Interviewer: What chemical problem does this site pose?

Designer: The target, a SpoIIAA-like protein from Micromonosporaceae, offers hydrophobic side chains spread over helices, strands and loops, with charged residues among them. Our nanobody has to cover the greasy parts while accommodating those charges. All structures and binding effects here are computed, not measured.

Interviewer: The target sequence is: MITKIGQEGNVLGYEVAGKLTEQEYHDLYRELRAVIAEYGSVSVLGRLPDDSLPGMGLSAIDDRLRFAREHLTDIDRAAVVGGNRVAEWVTRASDTMTPIELRHFHAGAEQQAWDWLRRARPV

The starting nanobody is: EVQLVESGGGLVQPGGSLRLSCVGSGRIFGYFIMGWYRQAPGQEPEFLARIFNNGSTDYADSVKGRFTISRDLAKSTVYLQMDYLKPEDTAVYYCNALLIVLLISAWGQGTQVTVSS

A model of the two together, with the target as the first chain:
């Protein structure tokens, strides 16, 4: 389940839990594209209340991987709000050479995540 | 286009070895956590091994010490070396790519591994 929890300019917040459907993926990417078109870039907050990555269905990889390839440079920052298991995953993934700055925030620090996403960082 | 294509499956005797390969497009491997799962008929996929962007690895207890995940970023390929194969290792083996930032989890089409006398 993907539920929008807020938007501040080009910053979009979502809560993500349980299994994700193809429709939820399409809705997410449609909104990301719309914000990129309007503002030139997007930053995202993902709230993971289950302290785990959501269950993801098996599907054709083509369109979803194409979105990633074509729009990674349009994503400035990503904040992941969750517990210690999410923090471990973010730490081990933080050595990616992607253009996206990825950070973990504990559940009690979600406002700090919103504040960090609103601040432009030097590229 | 972007896809994950597994290969290297086949029939092998108990105690034998196989190396599975998973080839992806372009720069995909530099951005993704790559992993291997297997699925026997009528069961949910079982996690086997994962390699993170920083090179660290995780293994399921059922295969630790027998299976080794590795990658070649220049070839956009992830490997699963499987040693000391047992009949219970018989399954379809899937490559998985995970990009946490965009909640992307994508699967290949699978390659059959059969361990039988």
């Amino acid at each position: 389940m993907i539920t929008k929890i807020g938007q501040e300019g080009n910053v979009l917040g979502y809560e993500v839990a349980g299994k994700l459907t193809e429709q939820e993926y399409h809705d997410l990417y449609r909104e990301l594209r719309a914000v990129i078109a309007e503002y030139g870039s997007v930053s995202v907050l993902g709230r993971l209340p289950d302290d785990s990555l959501p269950g993801m269905g098996l599907s054709a990889i083509d369109d979803r991987l194409r979105f990633a390839r074509e729009h990674l440079t349009d994503i400035d920052r990503a904040a992941v709000v969750g517990g210690n298991r999410v923090a471990e995953w973010v730490t081990r993934a933080s050595d990616t050479m992607t253009p996206i700055e990825l950070r973990h925030f504990h559940a009690g620090a979600e406002q700090q995540a919103w504040d960090w996403l609103r601040r432009a960082r030097p590229v | 286009e972007v896809q994950l294509v597994e290969s290297g499956g086949g029939l092998v005797q108990p105690g034998g070895s196989l190396r599975l390969s998973c080839v992806g497009s372009g720069r995909i491997f530099g951005y993704f956590i790559m992993g291997w799962y297997r699925q026997a008929p009528g069961q949910e996929p079982e996690f086997l091994a994962r390699i993170f962007n920083n090179g660290s690895t995780d293994y399921a207890d059922s295969v630790k010490g027998r299976f080794t995940i590795s990658r070649d970023l220049a070839k956009s390929t992830v490997y699963l070396q499987m040693d000391y194969l047992k009949p219970e290792d018989t399954a379809v083996y899937y490559c998985n790519a995970l990009l946490i930032v965009l909640l992307i989890s994508a699967w290949g089409q699978g390659t059959q591994v059969t361990v039988s006398s």

Numbering runs sequentially along each chain, with no antibody scheme. The first round pairs G30R in CDR1 with A106L in CDR3. Gly30 grazes target Thr96, and Ala106 packs against target Ile61 and Leu65. Would you expect these substitutions to help engagement?

Designer: Yes, they should help, and both carry forward. Arg30 finds no steady partner, while Leu106 rests on target Leu65. A larger hydrophobic side chain may suit that helix, but neither substitution can be credited alone.

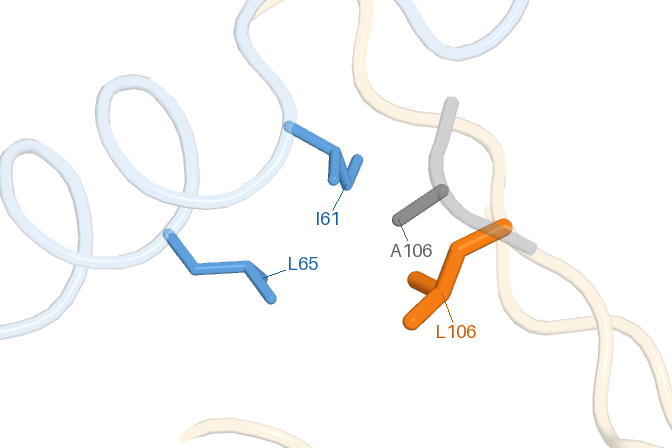
A106L beside target Ile61 and Leu65, with the old side chain gray, the new one orange and target residues blue. Each close-up shows one of several predicted models, with close polar atoms joined by dashes; the text follows the consensus of the predictions, so the two can differ.

Interviewer: Next come Y31W and V101M. Tyr31 lies against target Leu72, Met97, Thr98 and Pro99, and Val101 against target Ile100. Is this variant predicted to bind more weakly or more strongly than the best design so far?

Designer: More weakly, by prediction. Trp31 loses target Met97, and Met101 reaches nothing new. The extra bulk apparently buys no packing.

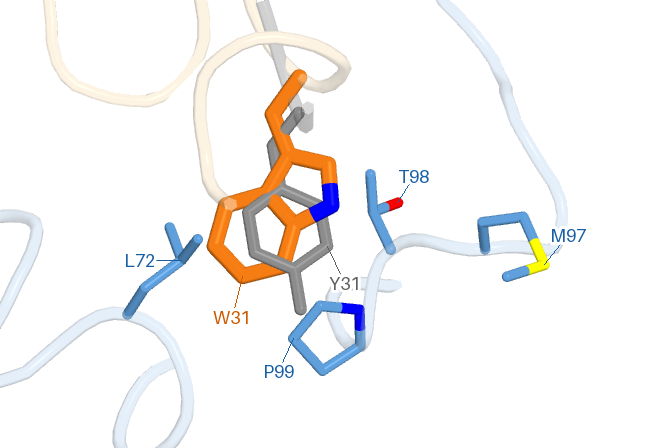
Y31W with target Leu72, Met97, Thr98 and Pro99.

Interviewer: Leu103 in CDR3 touches target Val16, Leu20, Tyr25 and Pro54, and its backbone hydrogen-bonds to target Tyr25 and Arg64. Is L103F a gain or a loss?

Designer: Seemingly a loss. The ring reaches target Val44 and Gly46 but gives up the packing on Leu20 and Tyr25 and the bond to Arg64. This pocket probably fits a branched aliphatic chain better than a flat ring.

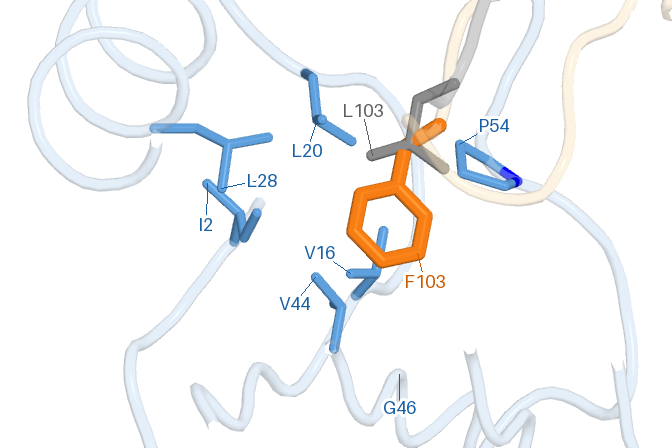
L103F among target Val16, Leu20, Val44, Gly46 and Pro54.

Interviewer: Also in CDR3, Leu99 only brushes target Ala68 and Leu72, while Ser105 touches target Met56. If we introduced L99N and S105E, should we expect improvement?

Designer: No, expect no meaningful change, so neither is kept. Asn99 meets target Met97, and Glu105 stays on Met56. Both positions may tolerate polar groups, or the effects may cancel.

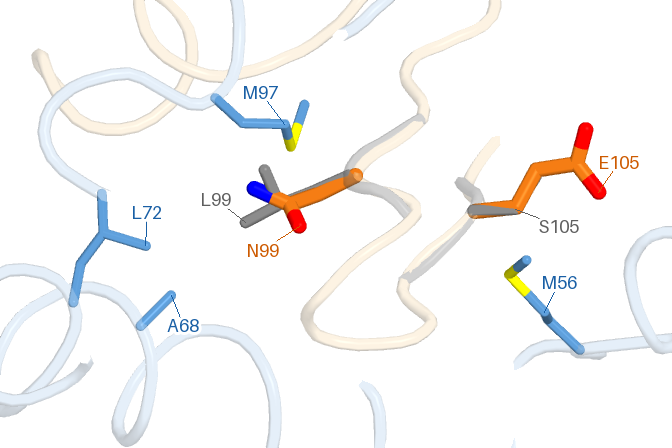
S105E and L99N near target Met56, Ala68, Leu72 and Met97.

Interviewer: Binder Phe29 has no steady contact, and Leu98 packs against target Met56 and Trp89. Would F29Y with L98S be worth keeping?

Designer: No, predicted binding declines sharply. Tyr29 of the binder reaches target Leu65, but Ser98 holds on to nothing. Stripping hydrophobic cover from target Trp89 is a plausible cause, though the tyrosine could contribute.

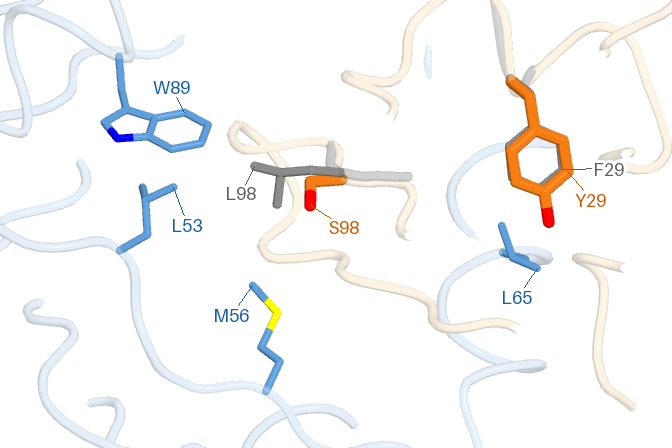
L98S and F29Y with target Leu53, Met56, Leu65 and Trp89.

Interviewer: Asn53 in CDR2 sits against target Ala93 and Asp95, and Ser105 against target Met56. Is predicted binding worse or better with N53T and S105K?

Designer: Better, and both join the best design so far. Thr53 hydrogen-bonds to the backbone of target Ala93, while Lys105 keeps the Met56 contact. The new bond may steady CDR2 at the helix end, although lysine could share the credit.

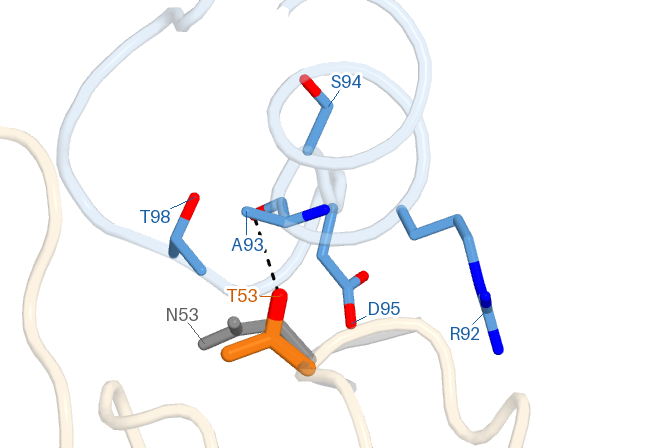
N53T beside target Arg92, Ala93 and Asp95.

Interviewer: Leu98 still touches target Met56 and Trp89. Would you expect L98I to help engagement?

Designer: Yes, it should help, and it carries forward. Ile98 keeps only target Trp89, so the contacts don't explain the gain. Perhaps branching near the backbone favors the loop's bound shape while preserving hydrophobic cover.

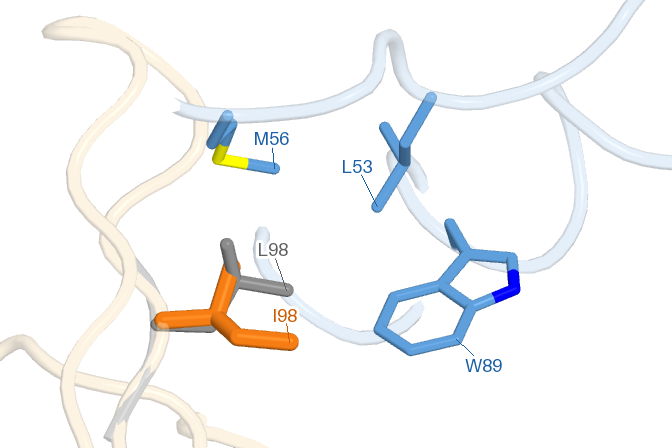
L98I with target Leu53, Met56 and Trp89.

Interviewer: Now take Y31M and R50N. Tyr31 packs against target Leu72, Thr98 and Pro99, and Arg50 in CDR2 against target Trp89. Would the variant's predicted binding be weaker or stronger?

Designer: Much weaker, in the model. Met31 keeps those partners and adds target Ile100, but Asn50 hardly reaches Trp89. Framework residues Gln3 and Ser25 also lose their hydrogen bonds to target Arg69. Arginine's long side chain may be needed against the indole, though losing the tyrosine ring could matter too.

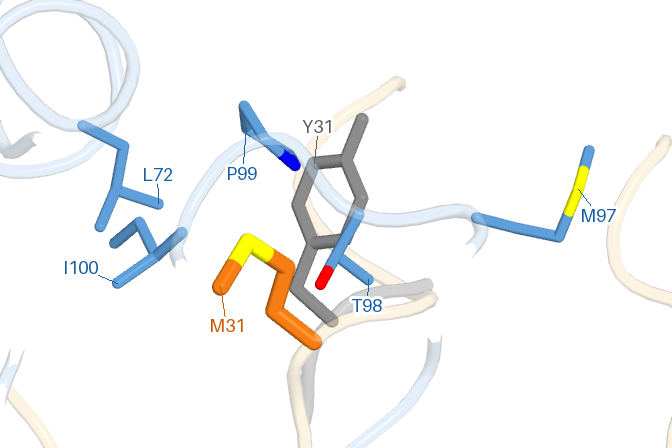
Y31M beside target Leu72, Thr98, Pro99 and Ile100.

Interviewer: Leu103 fills the space among target Val16, Leu20, Tyr25 and Pro54. Is L103S a gain or a loss?

Designer: Seemingly a large loss. Ser103 retains target Tyr25 and Pro54, including the backbone bond to Tyr25, but loses Val16 and Leu20. A small polar group probably leaves the hydrophobic pocket underfilled.

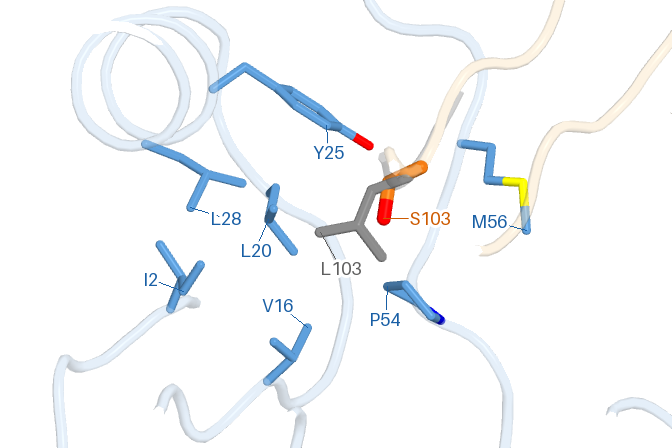
L103S among target Val16, Leu20, Tyr25 and Pro54.

Interviewer: Ile28 in CDR1 packs against target Ala68 and Arg69. Thr53 touches target Ala93 and hydrogen-bonds to the backbone of Arg92 and Ala93. With I28G and T53N, should we expect improvement?

Designer: No, expect a decline. Gly28 merely skims target Leu72. Asn53 still touches Ala93 but no longer bonds to it, and has a backbone-to-backbone bond with Arg92. Either the lost packing or the altered bonding could be responsible.

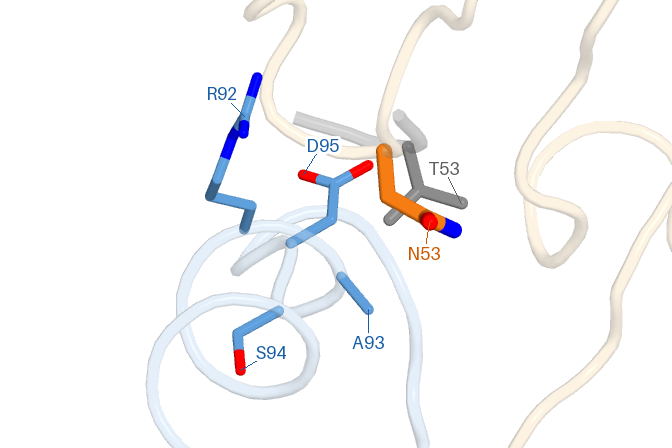
T53N next to target Arg92, Ala93 and Asp95.

Interviewer: Asp58 in CDR2 forms a salt bridge with target Arg92 but lies near the like charge of target Glu88. Would D58W be worth keeping?

Designer: Not especially; predicted binding barely changes, so aspartate stays. Trp58 packs against target Glu88, Trp89 and Arg92. Added packing and relief from repulsion may roughly offset the lost salt bridge.

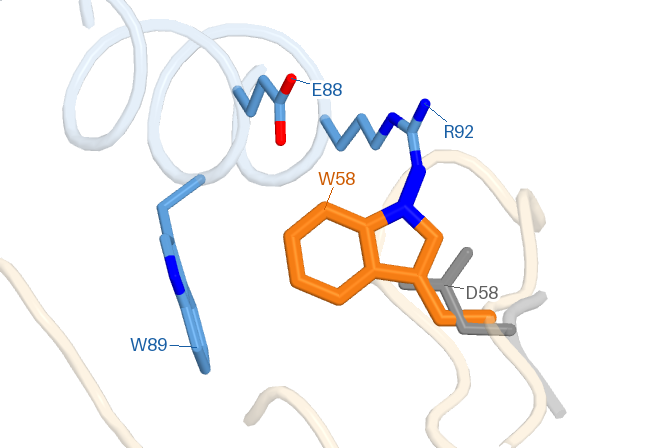
D58W with target Glu88, Trp89 and Arg92.

Interviewer: Arg30 has no steady partner, while Val101 now touches target Ile75, Ala78 and Ile100. Is computed binding worse or better with R30L and V101S?

Designer: Worse, in the model. Leu30 is likewise unattached, and Ser101 keeps only target Ile100. I suspect the hydroxyl is a poor replacement for valine in these nonpolar surroundings, but the pairing leaves that uncertain.

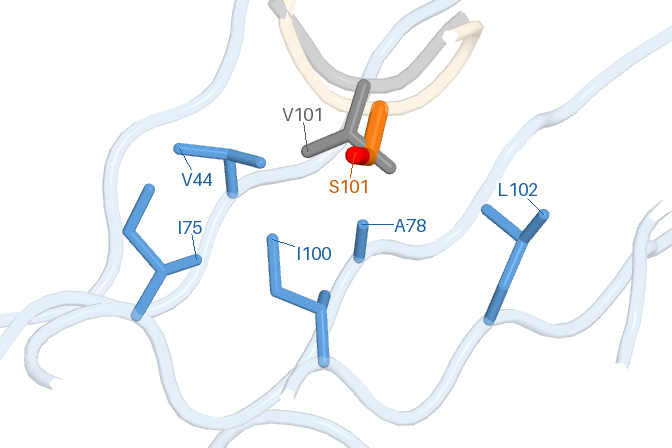
V101S among target Ile75, Ala78 and Ile100.

Interviewer: Leu99 grazes target Ala68 and Leu72, and Lys105 rests on target Met56. Would you expect L99N with K105E to help engagement?

Designer: No, it should hinder engagement. Asn99 has no steady contact, and Glu105 still touches Met56. The same residues were neutral when glutamate replaced serine, which hints that lysine contributes something. However, the rest of the binder has changed too, and no charged partner explains the preference.

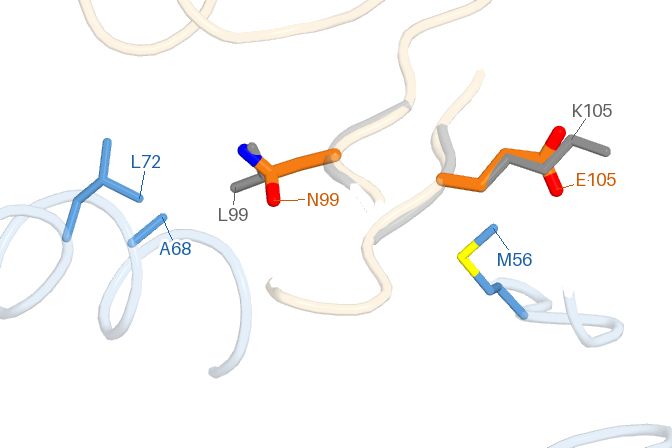
K105E and L99N near target Met56, Ala68 and Leu72.

Interviewer: Ile28 lies on the target helix at Ala68 and Arg69. Is the I28F variant expected to bind more weakly or more strongly?

Designer: Far more weakly, by prediction. Phe28 keeps both and adds target Leu72, but binder Gln3 loses its hydrogen bonds to target Asp62 and Arg69 and its packing on Leu65. The ring may displace the neighboring framework. Gln3 also lost those contacts in the glycine variant, so a medium-sized side chain may seat this edge best.

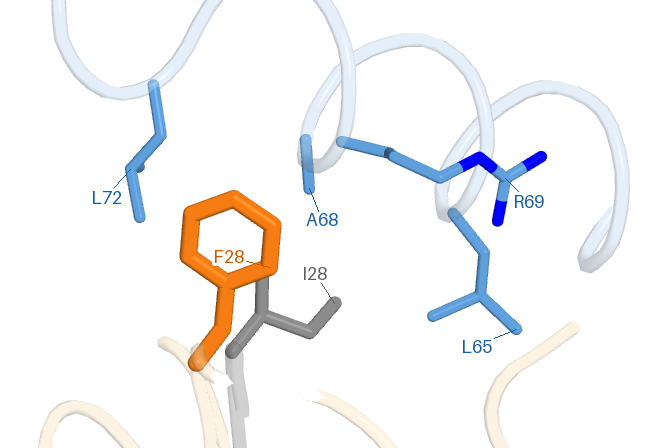
I28F against target Leu65, Ala68, Arg69 and Leu72.

Interviewer: Ile104 in CDR3 packs against target Arg64. Is I104P a gain or a loss?

Designer: Seemingly a severe loss. The model gives no reliable placement, so I can't describe new contacts. Proline restricts the backbone and removes its amide hydrogen, which could distort the loop right beside binder Leu103.

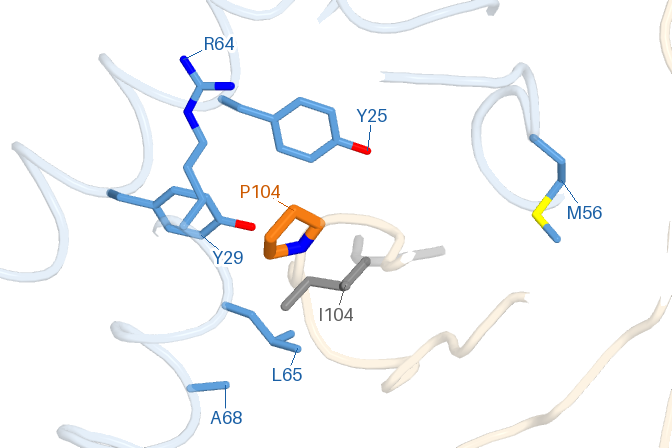
I104P with target Tyr25, Tyr29, Met56, Arg64 and Leu65.

Interviewer: The backbone of Thr57 in CDR2 hydrogen-bonds to target Arg92, and Leu103 contacts target Val16, Leu20, Tyr25 and Pro54. If we introduced T57R and L103P, should we expect improvement?

Designer: No, expect a steep decline. Arg57 loses that bond and scarcely meets Arg92. Pro103 keeps target Leu20 and Tyr25 and gains Leu28, but leaves Val16 and Pro54. Poorer pocket filling fits the earlier rounds, though placing a positive charge near Arg92 may also hurt.

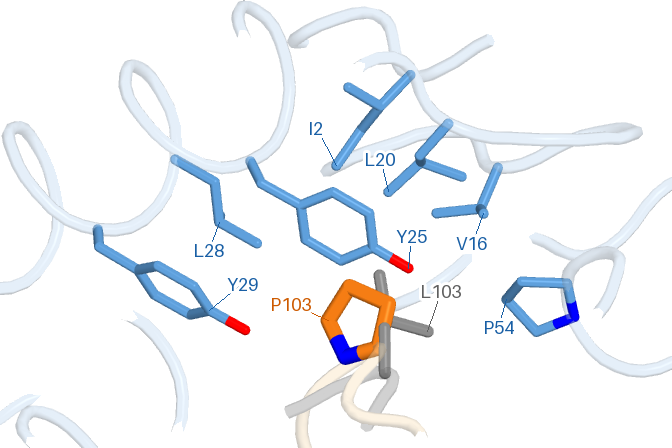
L103P among target Val16, Leu20, Tyr25, Leu28 and Pro54.

Interviewer: Phe32 in CDR1 packs against target Leu65, and Leu103 occupies that same pocket. Would F32L with L103G be worth keeping?

Designer: No, predicted binding falls greatly. Leu32 has no steady contact, and Gly103 retains only the backbone bond to target Tyr25. That bond survives every replacement at this position, so side-chain fit is probably what distinguishes leucine. Losing the Phe32 ring may add to the damage.

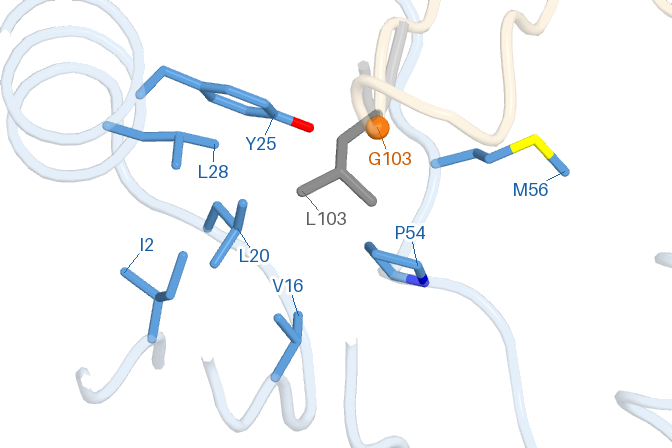
L103G with target Val16, Leu20, Tyr25 and Pro54.

Interviewer: Which design is best overall?

Designer: The one carrying G30R, N53T, L98I, S105K and A106L. It is predicted to bind far better than the starting nanobody, with a confidently modelled interface.

Its sequence is: EVQLVESGGGLVQPGGSLRLSCVGSGRIFRYFIMGWYRQAPGQEPEFLARIFTNGSTDYADSVKGRFTISRDLAKSTVYLQMDYLKPEDTAVYYCNAILIVLLIKLWGQGTQVTVSS

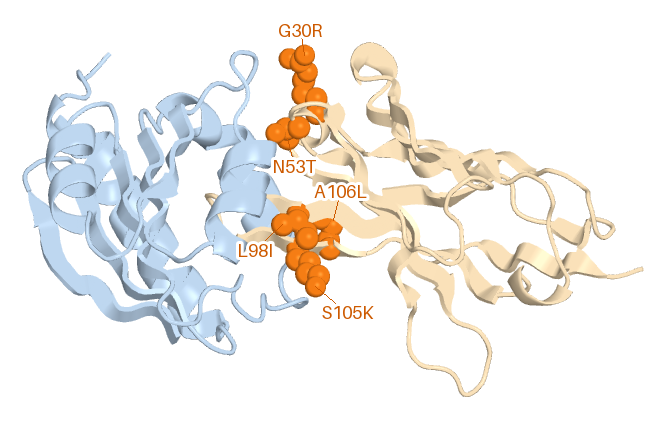
The whole final complex, with the target pale blue, the binder pale orange and the side chains that differ from the start as orange spheres.

Interviewer: What does this target want from a binder?

Designer: The predictions favor a hydrophobic CDR3 whose shapes match the surface. The clearest case is Leu103, in the pocket of target Val16, Leu20, Tyr25 and Pro54. Ile98 suits target Trp89, and binder Val101, Leu102 and Ile104 extend the nonpolar contact.

Around that core, they favor Ile28 against target Ala68 and Arg69, with framework Gln3 and Ser25 hydrogen-bonding nearby, and CDR2 bonding around target Arg92 and Ala93. Position 58 accepts either a salt bridge or aromatic packing. Tyr31, Arg50, Thr53, Lys105 and Leu106 look worth retaining, though their evidence comes only from paired substitutions.

They disfavor an aromatic ring at 28 or 103, proline at 103 or 104, and shrinking the hydrophobic side chains at 98, 101 or 103. Touching more of the target is not enough if a side chain unsettles the contacts around it.